# Exploring a minibinder interface with CheW

The target is CheW from Bacillales, a chemotaxis protein that couples receptors to the kinase CheA.

Target sequence: MLAEVFKAVIFRVGDEEYGLHIDHVLSIERMQPVTTVPKMPEYVKGVIHLRGIVTPIIELRKALLQSDVEENDDTRIIAVKVDGQPIGLVVDEATDVIDIPLDSIQKLNYGHYDVSFLLGVAKLNDRLLVLIDINNLLRNITSIDEWKNAMS

Starting binder, a helical minibinder of 75 residues: SFEMKRLPLNLIREFKNLHYAKKKAGLSGITFDEIDRVVEAQAEKEGIKSEKSKQIGREFLRANRDQLLDVLDRN

Structure prediction before any mutation:
């Protein structure tokens, strides 16, 4: 019998760990200079050229926690593909790729919250992992159409 | 804006922090009164004054208390 898994890239933002499905991930990069772009939301750091493609860079610590980013040697850019567009996510650390058994993921009752991006929680060792759908997260933070219009 | 999207994530974090603090003190379980205090404290920290928003947060943690404890108590 085959065990179904969520193959996750694990990353840290602040003191919390998150997972997103590896199928969305294009690459994990070290920090590089980011070109600022006017008239973007505050969580947008700017753009880089990634494999010939102009890629907007989102500071996840600012988007999720509304706190300042303290970049260091562990800081990474996770490049993801969202609705056919590459987007870079600045995270405090990107540590692992692991298989999470689907039956170990605890789904939550979200009630009146519109948090379809929150797939559930799982435990890794002694730490809680928050599993996210990156497409839904980015749509809940901002409109993909707004980003397309700004980049045109 | 992002404020109402962040609150459930922040509430999960604070529930987890309370759980581990109680475990370190040799205690277990989290009561609805403790949940209500977690929600009130986090709402104050985020500047959320709406009683409706706080009630949504209380209902969220209360509805998920047992599931969250079950996950947090796994090996």
């Amino acid at each position: 019998m085959l065990a179904e898994v969520f193959k996750a890239v694990i990353f840290r933002v602040g003191d919390e760990e998150y997972g997103l499905h590896i199928d969305h991930v294009l690459s994990i990069e070290r920090m590089q200079p980011v070109t600022t772009v006017p008239k973007m939301p505050e969580y947008v750091k700017g753009v880089i050229h990634l494999r010939g493609i102009v890629t907007p860079i989102i500071e996840l610590r600012k988007a999720l926690l509304q706190s300042d980013v303290e970049e260091n040697d562990d800081t990474r850019i996770i490049a993801v593909k969202v609705d056919g567009q590459p987007i870079g996510l600045v995270v405090d650390e990107a540590t692992d790729v692991i298989d999470i058994p689907l039956d170990s993921i605890q789904k939550l009752n979200y009630g009146h919250y519109d948090v379809s991006f929150l797939l559930g929680v799982a435990k890794l060792n002694d730490r809680l992992l928050v599993l996210i759908d990156i497409n839904n997260l980015l749509r809940n933070i901002t409109s993909i159409d707004e980003w397309k219009n700004a980049m045109s | 804006s992002f404020e109402m999207k962040r609150l459930p994530l922040n509430l999960i974090r604070e529930f987890k922090n309370l759980h581990y603090a109680k475990k370190k003190a040799g205690l277990s379980g989290i009561t609805f009164d403790e949940i209500d205090r977690v929600v009130e404290a986090q709402a104050e920290k985020e500047g959320i004054k709406s009683e409706k928003s706080k009630q949504i947060g209380r209902e969220f943690l209360r509805a998920n208390r047992d599931q969250l404890l079950d996950v947090l108590d796994r090996n």

The site centres on CheW's hydrophobic loop residues L108, Y110, Y113, F117 and L118. The binder's first helix also reaches CheW A63 to Q66 and E16, while its third helix and tail meet CheW S104, Q106 and K123. All structures and outcomes here are computed predictions, with nothing measured.

Each mutant is made from, and compared with, the current lead, initially the starting binder.

## N64S

What happens when N64, in the binder's third helix, shortens to serine?

Result: The modelled interface is about as good, and the current lead stays. Serine keeps asparagine's contact with CheW L108 and its hydrogen bond to the N109 backbone, so either small polar residue seems adequate.

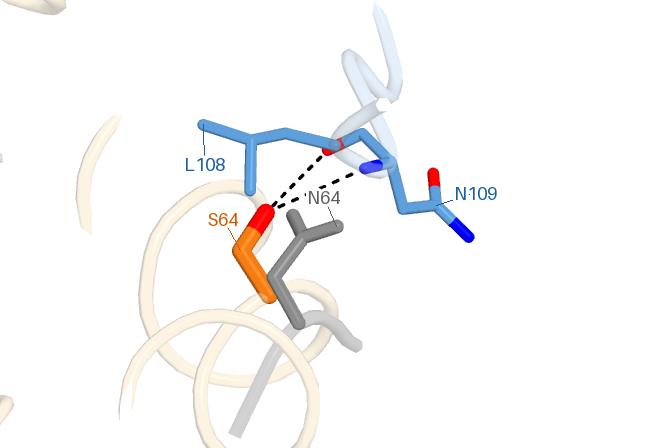
N64S beside CheW L108 and N109, with the old side chain gray, the new one orange and target residues blue. Only one of the repeated predictions is pictured each time, with dashes for its possible hydrogen bonds; the discussion ignores those that don't recur across predictions.

## L9I

Does swapping first-helix L9 for its isomer isoleucine matter?

Result: The predicted effect is neutral, so leucine stays. Isoleucine still touches CheW F117 and trades L118 for Y18, apparently an even exchange of hydrophobic contacts.

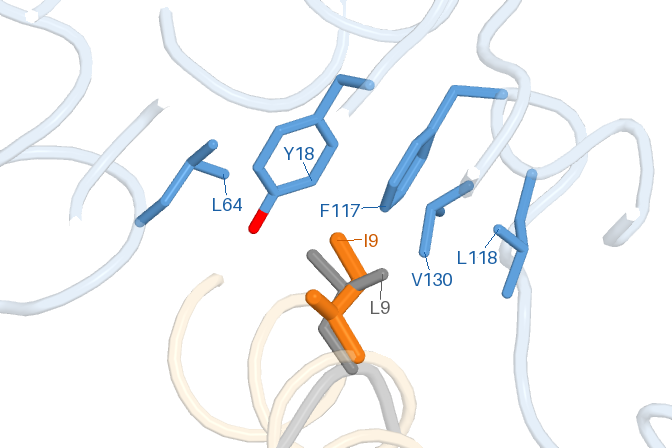
L9I with CheW Y18, F117 and L118.

## N10Y + D70E

What comes of a first-helix tyrosine and a longer third-helix acid?

Result: The modelled interface improves, and this mutant becomes the current lead. Where binder N10 only grazes CheW L65, tyrosine rests against it and hydrogen bonds to the L64 backbone. Binder position 70, previously without steady contact, brushes CheW Q106. Either substitution could be responsible.

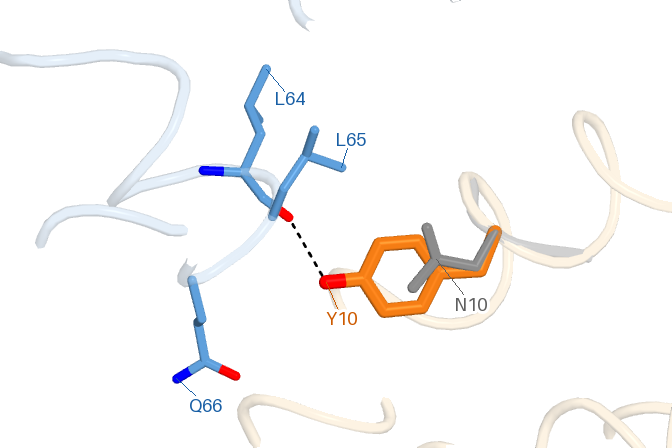
N10Y with CheW L64, L65 and Q66.

## R13Y + R74K

What if two binder arginines become tyrosine and lysine?

Result: The modelled interaction gets much weaker, and both substitutions are dropped. First-helix Y13 keeps arginine's contact with CheW E16 and adds a hydrogen bond to D15, but removes positive charge beside these acids. In the tail, K74 loses the hydrogen bond to CheW's S104 backbone. Both losses may matter.

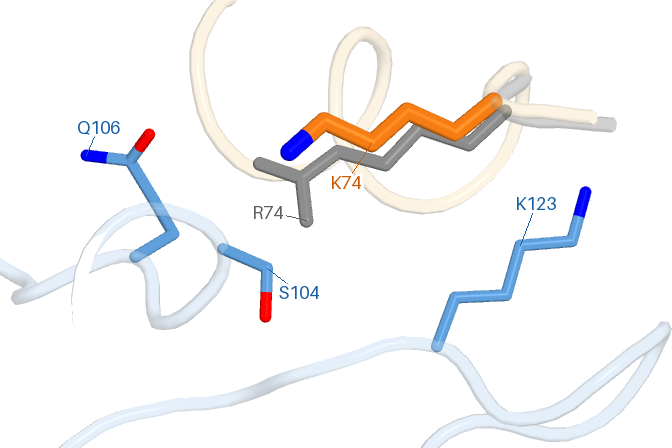
R74K with CheW S104, Q106 and K123.

## L7V + V71E

How does the binder fare with a smaller first-helix residue and a new third-helix charge?

Result: The predicted effect is strongly negative, and the current lead stands. Binder V7 touches CheW Y113 more than leucine does. Binder E71 gains a hydrogen bond to CheW's K123 backbone but loses valine's contact with V121. Placing a charge near CheW A122 and L128 is plausibly costly, though it is not tested alone.

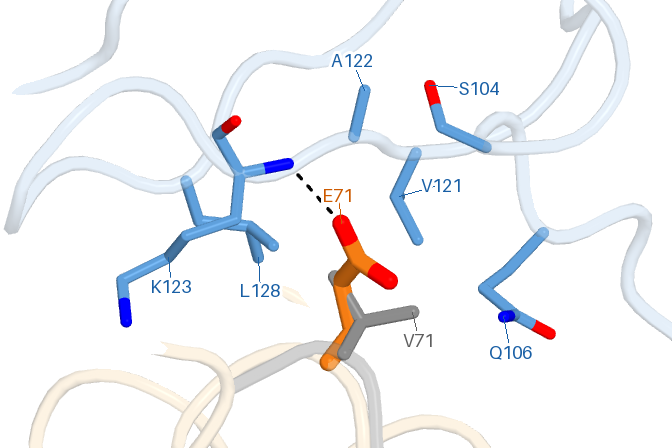
V71E with CheW V121, A122, K123 and L128.

## F60H + L72F

What do histidine and phenylalanine do at these third-helix positions?

Result: The modelled interface deteriorates sharply, so neither is kept. Binder F60 lies against CheW N109, Y110 and Y113, whereas the smaller, more polar histidine contacts L108 instead. Binder F72 preserves leucine's contacts with CheW K123 and L128. Lost aromatic packing is a possible cause, but added bulk at 72 could contribute.

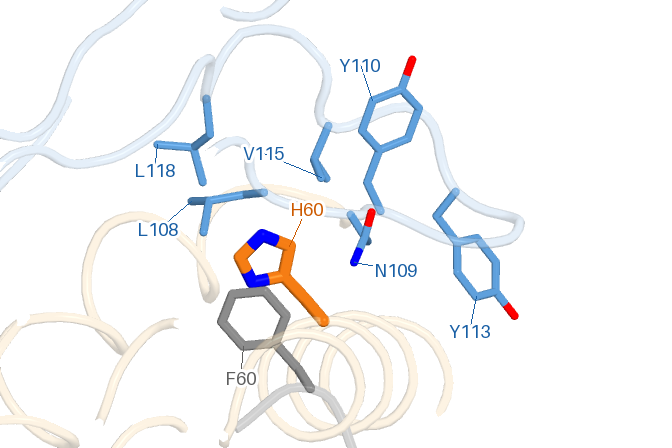
F60H with CheW L108, Y110 and Y113.

## L7F + P8L

What if two first-helix neighbours become phenylalanine and leucine?

Result: The modelled interaction gets stronger, and both join the current lead. Binder L8 reaches CheW F117 as well as Y113, which proline already touches, while binder F7 makes no steady contact. Leucine offers more hydrophobic surface and generally suits helices better than proline, although the pair shares the credit.

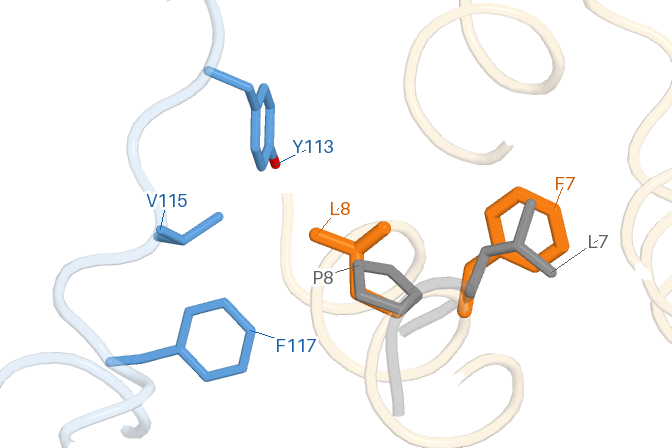
L7F + P8L with CheW Y113, V115 and F117.

## E46R + I56L

What follows from a second-helix charge reversal and a third-helix isomer swap?

Result: The prediction hardly moves, and neither is adopted. Binder position 46 goes from skimming CheW Q66 to hydrogen bonding with the L65 backbone, with no evident payoff. Binder L56 meets CheW Y110 and Y113 just as isoleucine does.

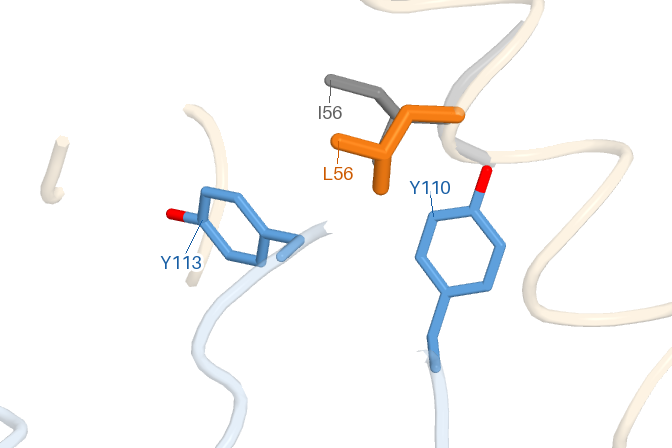
I56L with CheW Y110 and Y113.

## K5I + E59V

What if charged residues in the first and third helices turn hydrophobic?

Result: The predicted effect is negative, so both charges stay. Binder I5 still touches CheW F117 and L137 but lacks lysine's hydrogen bonds to the N136 and L137 backbones. Binder V59 likewise touches CheW Y110 without glutamate's hydrogen bond. Packing alone apparently does not replace these polar links.

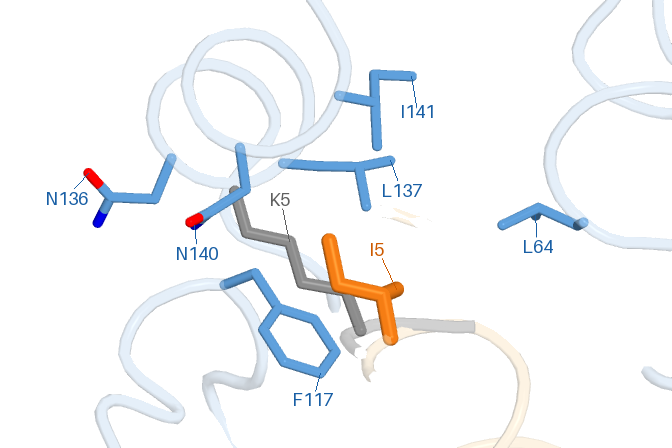
K5I with CheW F117, N136 and L137.

## R74Q

How does neutral glutamine compare with the tail's arginine?

Result: The modelled interaction gets weaker, and arginine stays. The binder's backbone still hydrogen bonds to CheW K123, but packing against that residue and the bond to CheW's S104 backbone disappear. Glutamine may lack the necessary reach.

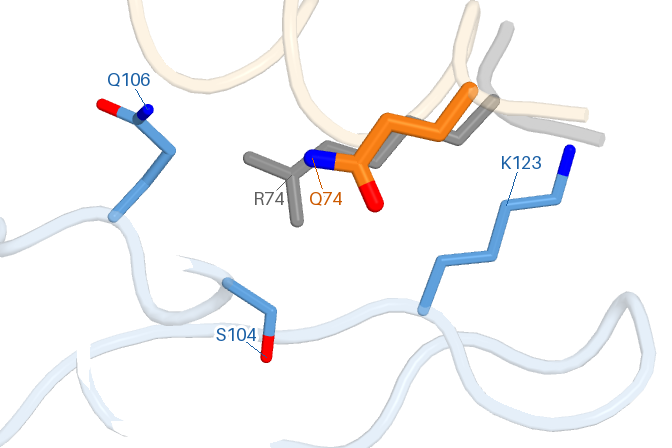
R74Q with CheW S104, Q106 and K123.

## F2W + R74L

What about a larger ring early in the first helix, with leucine in the tail?

Result: The modelled interface deteriorates, and the mutant is set aside. Binder W2 keeps phenylalanine's contacts with CheW A63, L64, L137 and I141, adding a hydrogen bond to the A63 backbone. Binder L74 loses the bond to CheW S104, which may outweigh that gain.

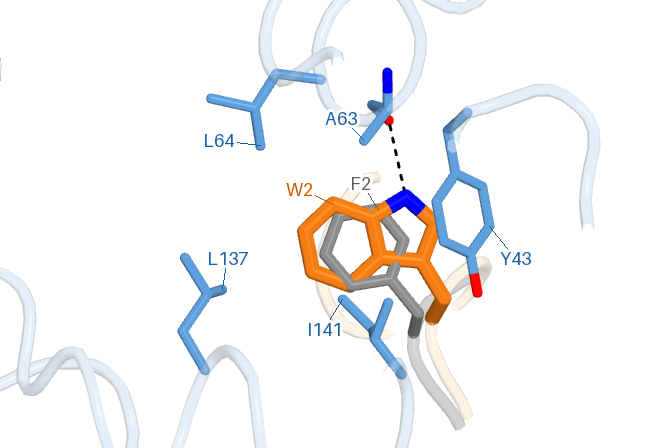
F2W with CheW A63, L64, L137 and I141.

## R6I

What changes when first-helix R6 becomes hydrophobic isoleucine?

Result: The modelled interaction holds roughly level, leaving the current lead in place. Arginine's hydrogen bonds to CheW Q66 and the A63 backbone vanish, while isoleucine sits against A63 and L64. New contacts from binder F2, L9 and Y10 may compensate.

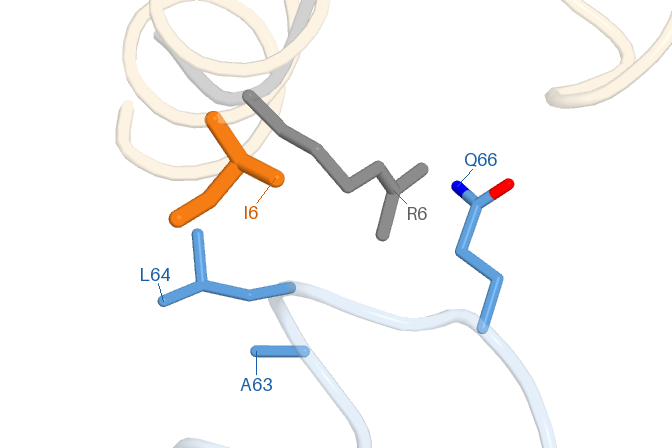
R6I with CheW A63, L64 and Q66.

## L9W + R13H

What do two new rings on the first helix do?

Result: The predicted effect is heavily negative, and neither is retained. Binder W9 adds CheW L64, L118 and I132 to leucine's partners Y18 and F117. Binder H13 hydrogen bonds to CheW E16 and Y18, where arginine simply touches E16. These richer contacts do not explain the outcome. Crowding or lost charge might, and binder K5 and R6 both lose bonds to CheW's backbone.

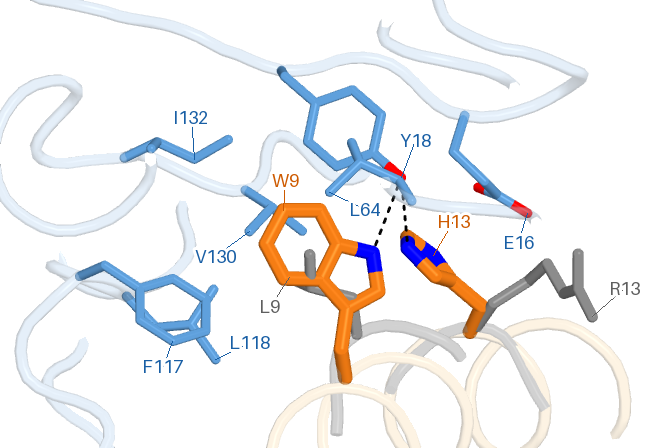
L9W + R13H with CheW E16, Y18, F117 and I132.

## L9Q + E70D

What if first-helix L9 turns polar while third-helix E70 returns to aspartate?

Result: The modelled interaction gets far weaker, so the current lead is unchanged. Binder Q9 keeps CheW F117 but loses Y18, and binder D70 gives up a faint contact with CheW Q106. An amide probably suits the hydrophobic patch poorly, but the shorter acid may also matter.

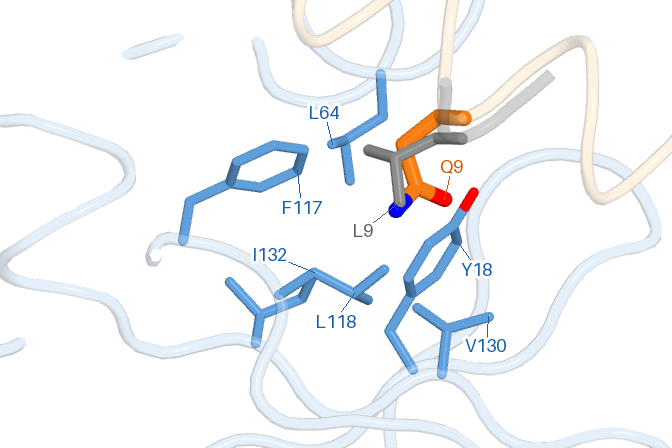
L9Q with CheW Y18, F117 and L118.

## L72N

How does asparagine compare with leucine near the third helix's end?

Result: The modelled interface deteriorates, and leucine remains. The binder's backbone bond to CheW K123 survives, but contact with CheW L128 is lost, suggesting that this position benefits from hydrophobic packing.

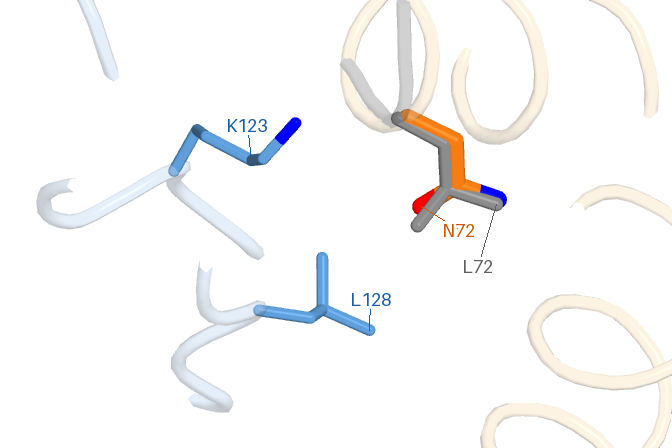
L72N with CheW K123 and L128.

## R74L

What does the tail leucine do on its own?

Result: The predicted effect is negative even without F2W, and it is not kept. Unlike glutamine, leucine retains packing against CheW K123, yet it too loses the bond to the S104 backbone. That shared loss is the likeliest explanation.

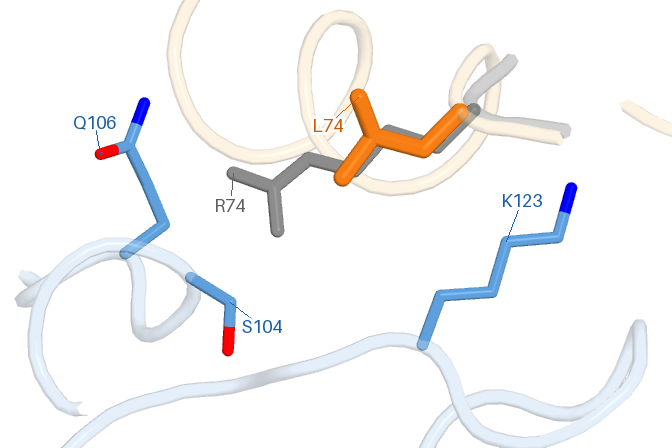
R74L with CheW S104, Q106 and K123.

## Y10N

What happens when first-helix Y10 reverts to asparagine?

Result: The modelled interface improves, making this mutant the current lead. Asparagine keeps the hydrogen bond to CheW's L64 backbone but loses tyrosine's contacts with L65, so the contacts do not explain the gain. D70E may have driven the earlier paired improvement, although binder positions 7 and 8 have since changed.

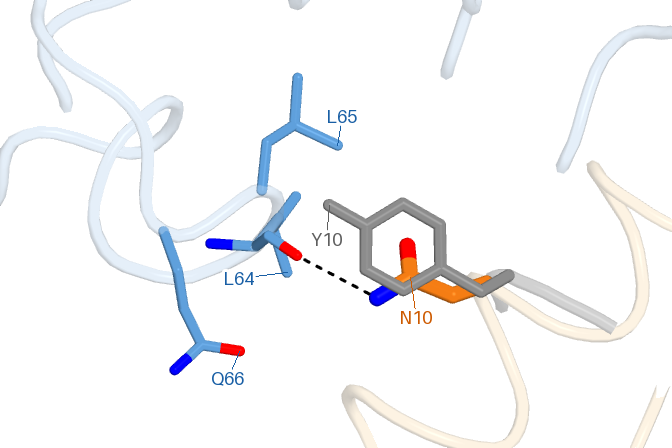
Y10N with CheW L64, L65 and Q66.

## What does CheW want from a binder?

The best design overall carries L7F + P8L + D70E, and its confidently predicted interface is far better than the starting one.

Final sequence: SFEMKRFLLNLIREFKNLHYAKKKAGLSGITFDEIDRVVEAQAEKEGIKSEKSKQIGREFLRANRDQLLEVLDRN

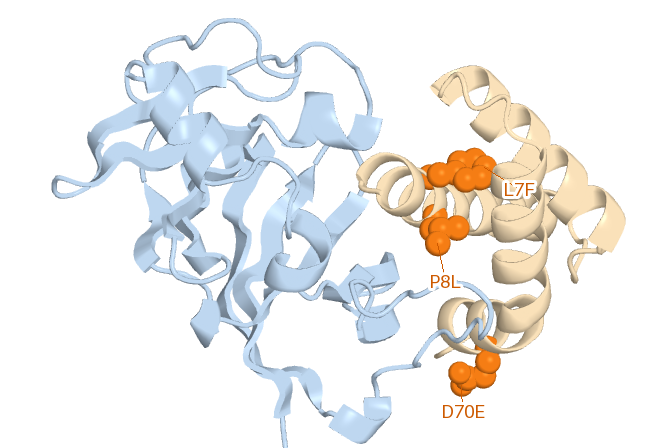
The final complex, with CheW pale blue, the binder pale orange and the side chains of L7F + P8L + D70E as orange spheres.

The predictions favor a hydrophobic binder face: leucine at 8 against CheW Y113 and F117, leucine or isoleucine at 9 against F117, and phenylalanine at 60 against L108 and Y110. Binder V71 and L72 extend that face onto CheW V121 and L128.

Around it, they favor side chains that hydrogen bond to CheW: arginine at 74 for the S104 backbone, asparagine or serine at 64 for the N109 backbone and, on paired evidence, lysine at 5 for the N136 backbone and glutamate at 59 for Y110. Binder R13 and E70 also appear worth keeping, while positions 6, 46 and 56 tolerate the substitutions tried.

The predictions argue against replacing binder R74 or putting asparagine at 72. Less certainly, since these substitutions come in pairs, they disfavor a bulky or polar residue at 9, histidine at 60 and an acid at 71. Extra contacts alone do not ensure a stronger modelled interaction.